# Designing a nanobody against a DUF488 protein

The target, a DUF488 domain-containing protein from the Terrabacteria group: MAHIQLKRVYTAAQREDGVRVLVDRLWPRGVVKGDGRVSCWLKEVAPTHELRRTFHRDHDFAAFARNYRTELSEREEAKEALRQLCALAKTVERVTLVFASKDEQHNNAVVLRNVLFKTCHL

The starting nanobody: QVQLVESGGSLVQPGGSLRLSCAASGRTFSISIMGWFRQAPGKEREFVAAIDKGGGPTNYADSAKGRFTLSRDNTKNTVYLQMNSLKPDDTAVYYCAAIELTGTGPDYGMTFYWGQGTQVTVSS

Here is the predicted structure of the unmutated complex.
Amino acid sequence: MAHIQLKRVYTAAQREDGVRVLVDRLWPRGVVKGDGRVSCWLKEVAPTHELRRTFHRDHDFAAFARNYRTELSEREEAKEALRQLCALAKTVERVTLVFASKDEQHNNAVVLRNVLFKTCHL
Amino acid sequence: QVQLVESGGSLVQPGGSLRLSCAASGRTFSISIMGWFRQAPGKEREFVAAIDKGGGPTNYADSAKGRFTLSRDNTKNTVYLQMNSLKPDDTAVYYCAAIELTGTGPDYGMTFYWGQGTQVTVSS
Repeated sequence: MAHIQLKRVYTAAQREDGVRVLVDRLWPRGVVKGDGRVSCWLKEVAPTHELRRTFHRDHDFAAFARNYRTELSEREEAKEALRQLCALAKTVERVTLVFASKDEQHNNAVVLRNVLFKTCHL
Repeated sequence: QVQLVESGGSLVQPGGSLRLSCAASGRTFSISIMGWFRQAPGKEREFVAAIDKGGGPTNYADSAKGRFTLSRDNTKNTVYLQMNSLKPDDTAVYYCAAIELTGTGPDYGMTFYWGQGTQVTVSS
């Protein structure tokens, strides 16, 4: 169905998830490395720690999304990670972006999927 | 370290066929995905086809579907791209790619390996 899917990292891995890419800057608590819930960790594509803290403080998702898109377009580390994620997404049937946030509608993975859709031509 | 060597690029007429091969050597046990990208003069490198090690479905770009077939010989760590019904628009340098997904360790990264490319030219 959707080529880029979003799931909380805590969900059990399903075969249809394809490659599960963790897009948070910190490894989520309670997730055991090697248990299959994370196929690779692309922390360089995640929002900076300062951007995450600001969003947690003011809850302004529109500002967060705008600033995160700026990071993805201007920070060399994030640009390279985005290019790698795009190349991966083209080579497999499904990529699942996994994240720790309980808010499944207002998080970094939602913003990142939209950026991929607009820039990667999937 | 993984090395990829492409071969089989040639000049062919429109409507013709060509078979590319890519042999992987070195530490190949950790490679998760192998496939092909191509780059025409003045254009961005674009995806063509890829297959995962676990026997999942082969993935094709829209431009390749129905004309190209990717296959893998696991005993030789080699992938083949059979290209049929070739068109002038298929003219490009074809690059083999391999993706290592590091499923353990603190970094959990991914590494792309690229070959040097093989030229395919479709021309009268």

The nanobody's framework and first two binding loops, CDR1 and CDR2, meet target K90, T91 and V92, where a helix ends. CDR3 covers target Q84, A87 and L88 along that helix, strand residue V19, and loop residues from W27 to L42.

All structures and binding effects here are computed, not measured. Numbering runs sequentially along each chain. Every mutant is built on and compared with the current lead, initially the starting nanobody.

## 1. N59Y

Q: Binder N59, in CDR2, touches target T91 and V92 and hydrogen-bonds to the T91 backbone. Would swapping the current lead for N59Y improve predicted binding?

A: No, it is a large setback. No reliable complex emerges, perhaps because the ring is too bulky here.

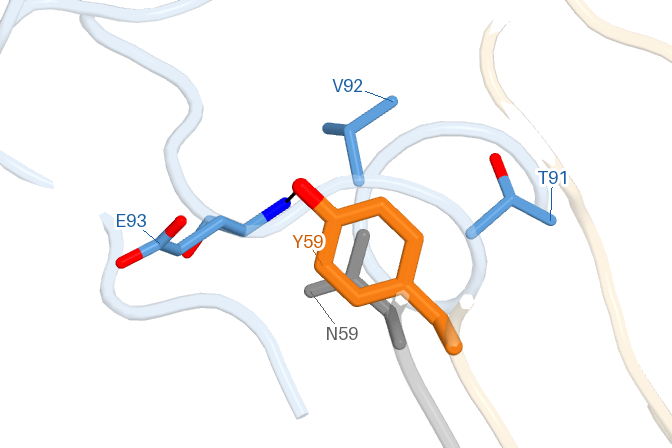
N59Y near target T91, V92 and E93, with the old side chain gray, the new orange and target residues blue. Dashes in these pictures mark polar contacts in a single prediction; the text goes by what most predictions agree on, which may be fewer bonds.

## 2. D52E

Q: Binder D52, in CDR2, has no stable target contact. What is the predicted outcome of D52E?

A: An improvement. The longer side chain just grazes target V92, which hardly explains the gain. D52E joins the current lead.

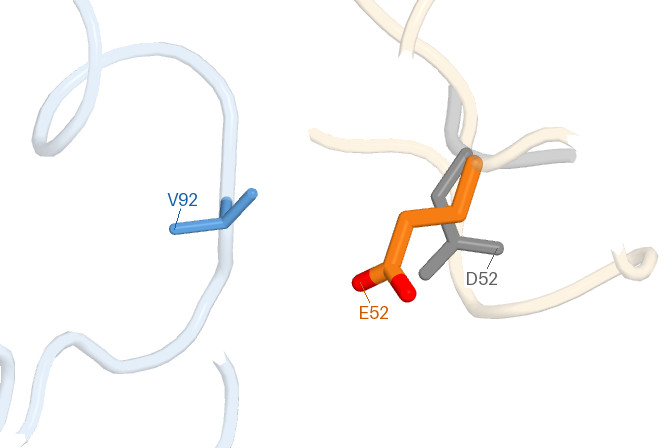
D52E beside target V92.

## 3. I99D and G109Y

Q: In CDR3, I99 rests on target L88 and T91, while G109 brushes target C40 and W41. Is the binder predicted to be worse after I99D and G109Y?

A: Yes, much worse, with no dependable placement. Burying a charge against leucine or crowding the glycine's position could each be responsible.

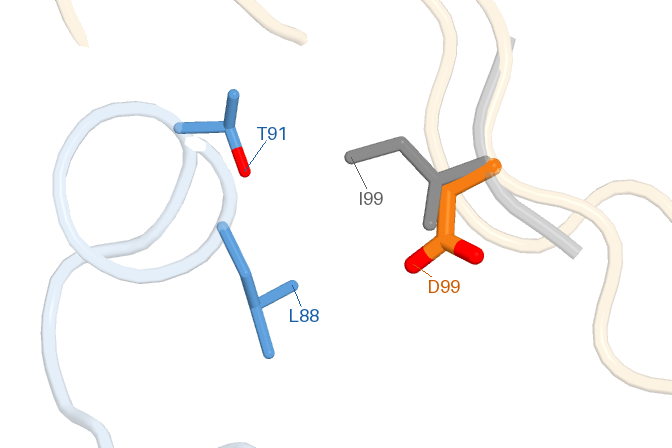
I99D, overlaid on the earlier pose, near target L88 and T91.

## 4. Y108K

Q: CDR3's Y108 lies against target W27 and K33 and hydrogen-bonds to the backbones of G34 and W41. With Y108K, would modelled binding suffer?

A: No, it holds steady. The lysine only skims target E44 and Q84, suggesting that the tyrosine's contacts are dispensable. The current lead keeps Y108.

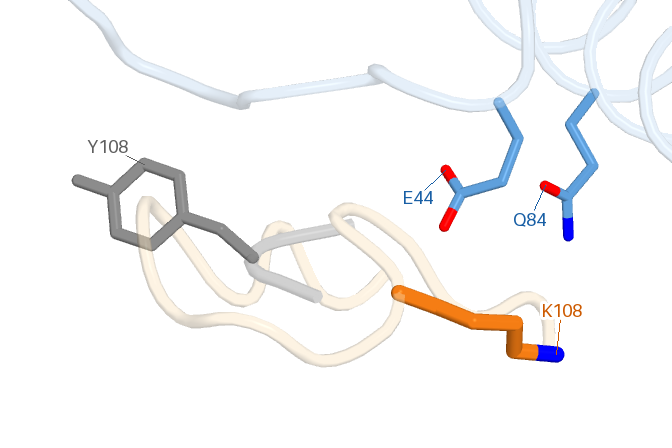
Y108K near target E44 and Q84, with the old binder overlaid on the new pose.

## 5. A50F

Q: A50, in CDR2, sits against target T91. Should A50F count as a predicted gain of binding?

A: No, it loses heavily and yields no credible pose. A gap that suits a methyl group probably cannot hold a ring.

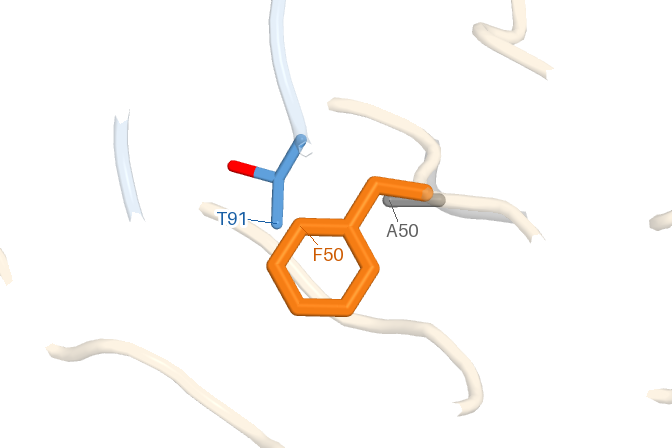
A50F, overlaid on the earlier pose, beside target T91.

## 6. D107K and M110I

Q: In CDR3, D107 forms a salt bridge with target K43, and M110 contacts target C40, L42, Q84 and L88. Would D107K with M110I make the binder better?

A: Probably, yes. K107 has no lasting contact, but I110 keeps all four partners and adds a backbone hydrogen bond to Q84. Binder G109 gains a backbone bond with target W41, and binder L101 reaches target L88 as I99 and F112 leave it. The stiffer isoleucine may seat the loop better, though neither replacement is tested alone. Both are carried forward.

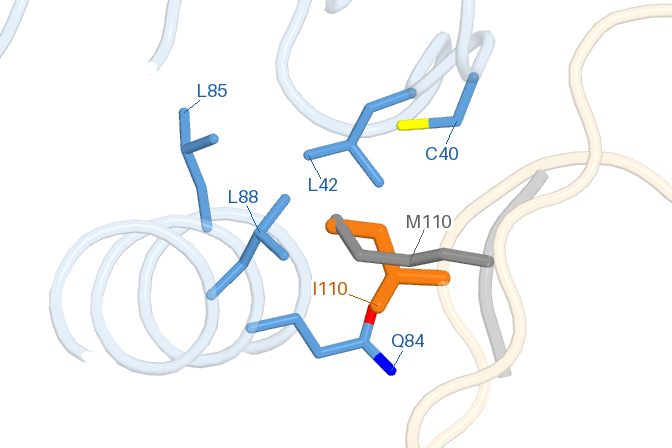
M110I among target C40, L42, Q84, L85 and L88.

## 7. L101A

Q: CDR3's L101 nestles against target V19, C40 and L88. Would L101A be a predicted improvement on the current lead?

A: No, a major setback. Alanine scarcely reaches those residues or S39, likely leaving a hydrophobic hollow unfilled. The backbone bond from binder G109 to target W41 also goes, although binder Y108 forms one instead.

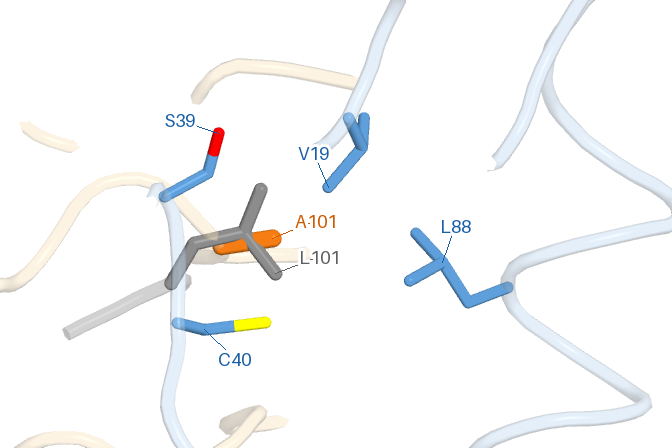
L101A near target V19, S39, C40 and L88.

## 8. E52F and L101F

Q: Binder E52 now rests on target V92, and L101 on target V19, C40 and L88. What is the computed outcome of E52F with L101F?

A: A steep reduction. F101 keeps the same partners and F52 moves to V19, but binder I33, F47 and A50 lose target V92, K90 and T91, respectively. One or both rings may pry the surfaces apart.

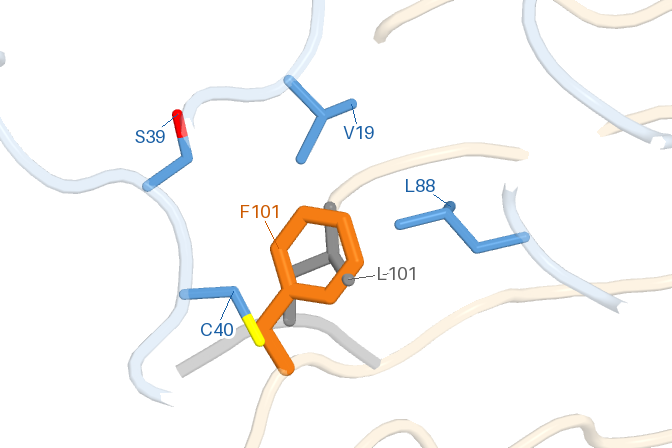
L101F near target V19, S39, C40 and L88.

## 9. N59V and F112L

Q: Binder N59 hydrogen-bonds to target T91, and CDR3's F112 covers target Q84 and A87. Is predicted binding worse after N59V and F112L?

A: No, it is about the same. V59 gives up the hydrogen bond but touches target T91, V92 and E93, while L112 keeps both partners. Compact nonpolar packing seems sufficient. Neither replacement is kept.

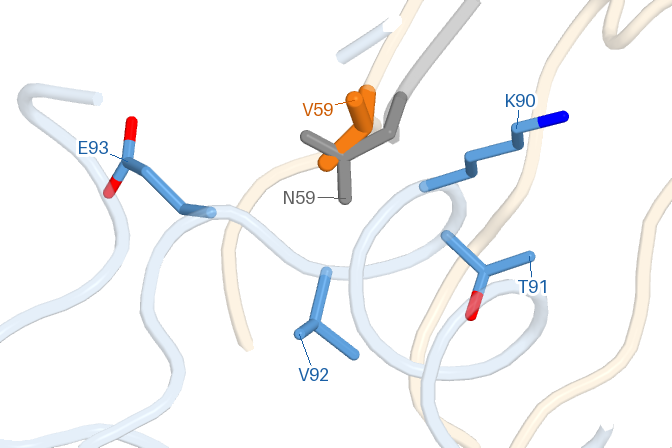
N59V near target K90, T91, V92 and E93.

## 10. P57E and T104I

Q: CDR2's P57 touches target E93, and CDR3's T104 touches target K33 and G34. With P57E and T104I, would binding be expected to suffer?

A: Yes, it would. E57 forms a salt bridge with target R15 but lies near negatively charged E93, and I104 retains only K33. Repulsion or lost packing may outweigh the new bridge.

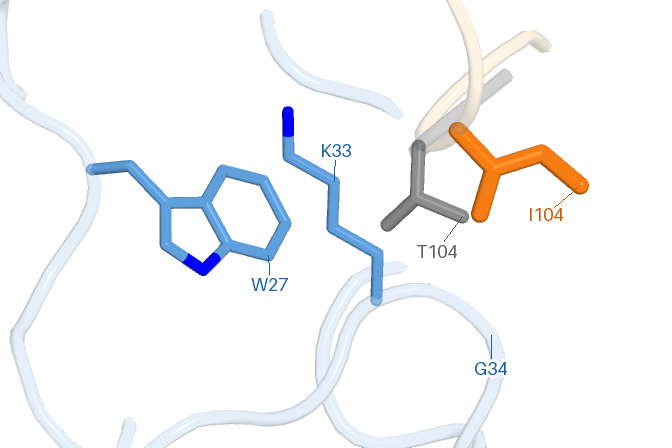
T104I near target W27, K33 and G34.

## 11. N59E and Y108W

Q: Binder N59 contacts target T91 and V92, while Y108 now lies on target W41 and K43. Is N59E with Y108W a modelled gain of binding?

A: No, a large loss. E59 still packs but lacks the T91 hydrogen bond and approaches target E93; W108 keeps only W41. Since valine seemed tolerable at 59, charge repulsion is a plausible cause, but the tryptophan may contribute.

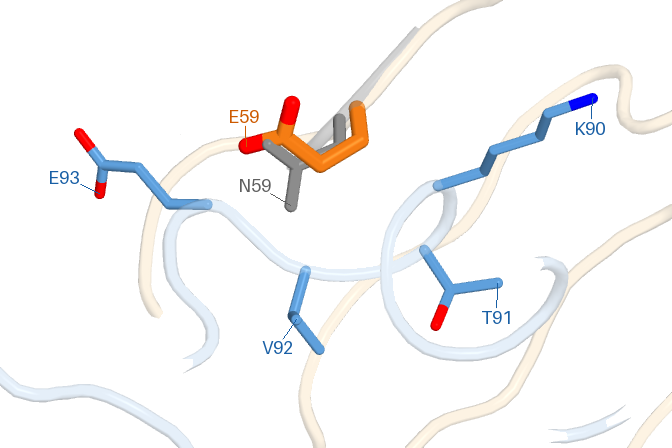
N59E near target K90, T91, V92 and E93.

## 12. I33N and T104K

Q: CDR1's I33 leans on target V92, and binder T104 on target K33 and G34. Would I33N with T104K make the binder better?

A: Probably not; it looks far worse. N33 hardly meets V92 and K104 has no settled contact, though binder E52 gains a hydrogen bond to the target E93 backbone. Lost hydrophobic contact, or a lysine repelled by target K33, could explain it.

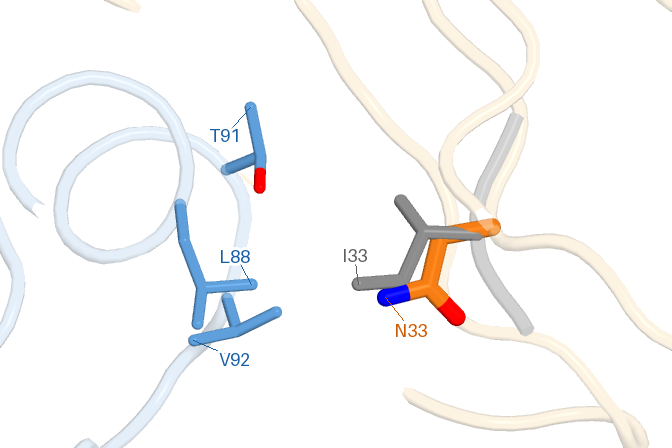
I33N near target L88, T91 and V92.

## 13. G109V

Q: Binder G109 shares a backbone hydrogen bond with target W41. Would swapping in G109V improve predicted binding?

A: No, it is a severe setback. Valine touches target L42, but the hydrogen bond disappears. Glycine's small size and flexibility probably let the backbones meet.

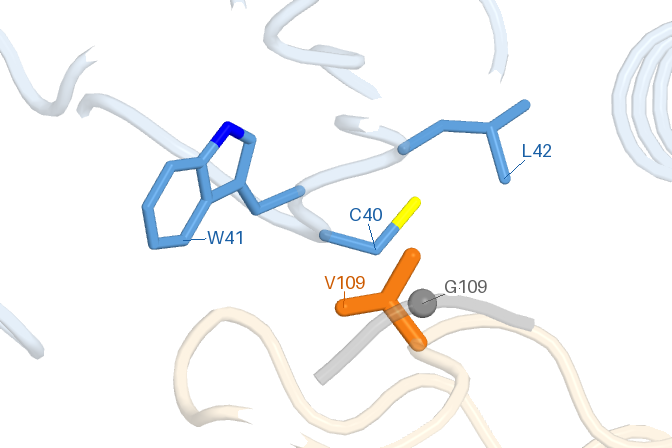
G109V near target C40, W41 and L42.

## 14. G105P

Q: CDR3's G105 makes no consistent target contact. What is the modelled outcome of G105P?

A: An improvement. Proline settles against target W27, K33 and W41, and binder Y108 gains target E44. Proline rings pack well against tryptophan, and this one may also stiffen the loop. G105P enters the current lead.

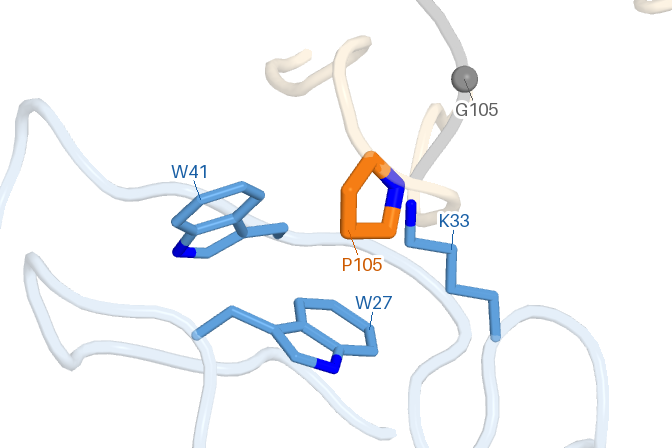
G105P near target W27, K33 and W41, with the old binder overlaid on the new pose.

## 15. P105Y and G109L

Q: Binder P105 contacts target W27, K33 and W41, and G109 bonds to the W41 backbone. Is the binder predicted to be worse after P105Y and G109L?

A: Yes, far worse. Y105 keeps only K33, and L109 merely brushes target C40. The backbone bonds to W41 from both binder 109 and T102 vanish, and binder Y108 swings toward target W27, K33 and G34. This fits a need for glycine at 109, though losing proline may matter too.

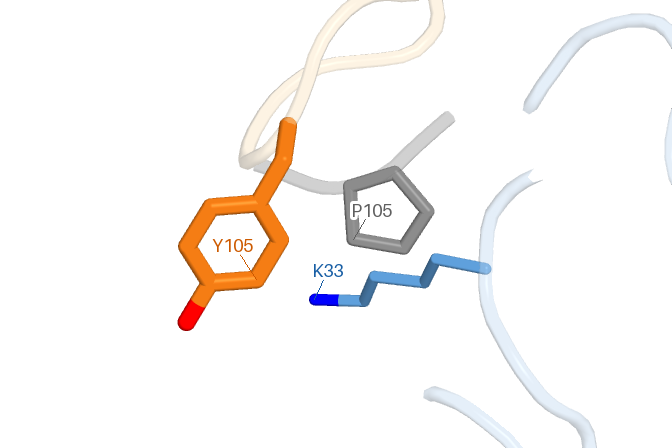
P105Y beside target K33, with the old binder overlaid on the new pose.

## 16. G103T

Q: CDR3's G103 lightly touches target W27 and V38 through W41. With G103T, would computed binding suffer?

A: Yes, greatly. Threonine presses on target W27, K33, V38 and C40, but binder P105 loses W27 and K33, and N59 loses V92. The added side chain probably displaces the loop.

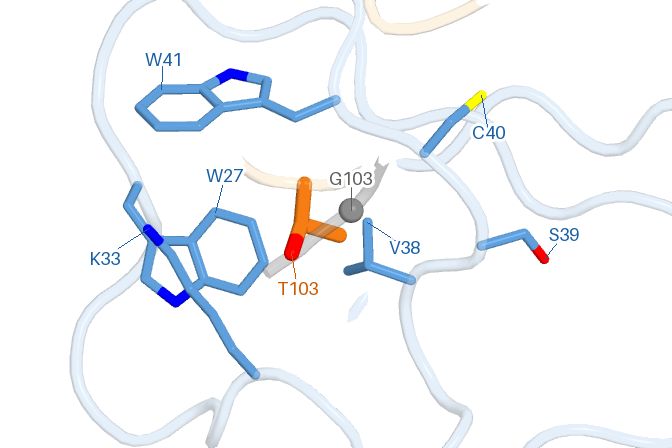
G103T near target W27, K33, V38, S39, C40 and W41.

## The best design

Mutant 14 combines D52E, G105P, D107K and M110I. It has a confidently modelled interface and is predicted to bind far better than the starting nanobody.

Its sequence: QVQLVESGGSLVQPGGSLRLSCAASGRTFSISIMGWFRQAPGKEREFVAAIEKGGGPTNYADSAKGRFTLSRDNTKNTVYLQMNSLKPDDTAVYYCAAIELTGTPPKYGITFYWGQGTQVTVSS

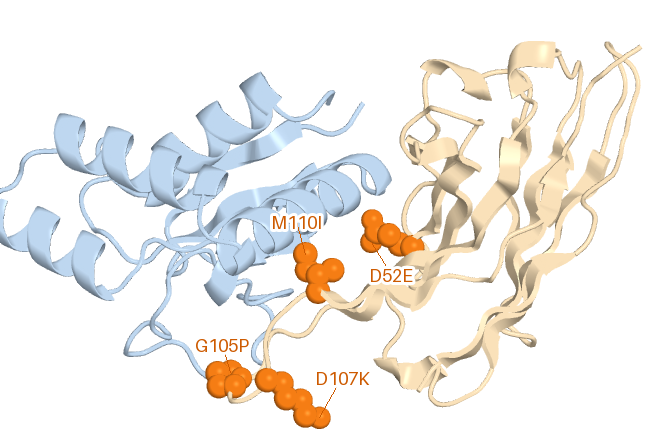
The final complex, with the target pale blue, the binder pale orange and the changed side chains as orange spheres.

## What this target wants

Around target T91 and V92, the predictions favor a close fit: small A50, hydrophobic I33, glutamate at 52 and a compact, uncharged residue at 59, alongside framework F37 and F47. The target's V19, C40, L42 and L88 patch suits aliphatic side chains, with leucine at binder 101 and apparently isoleucine at 110, and I99 nearby on T91.

Near target W27 and W41, they favor proline at binder 105, glycine at 103 and 109, and backbone hydrogen bonds to W41 from 102 and 109. Positions 108 and 112 look more forgiving.

The predictions argue against rings at binder 50 and 59, shrinking L101, and adding side chains at 103 or 109. Less certainly, because these replacements came in pairs, they disfavor acidic residues at 57 and 59 near target E93, and polar ones at binder 33 and 99.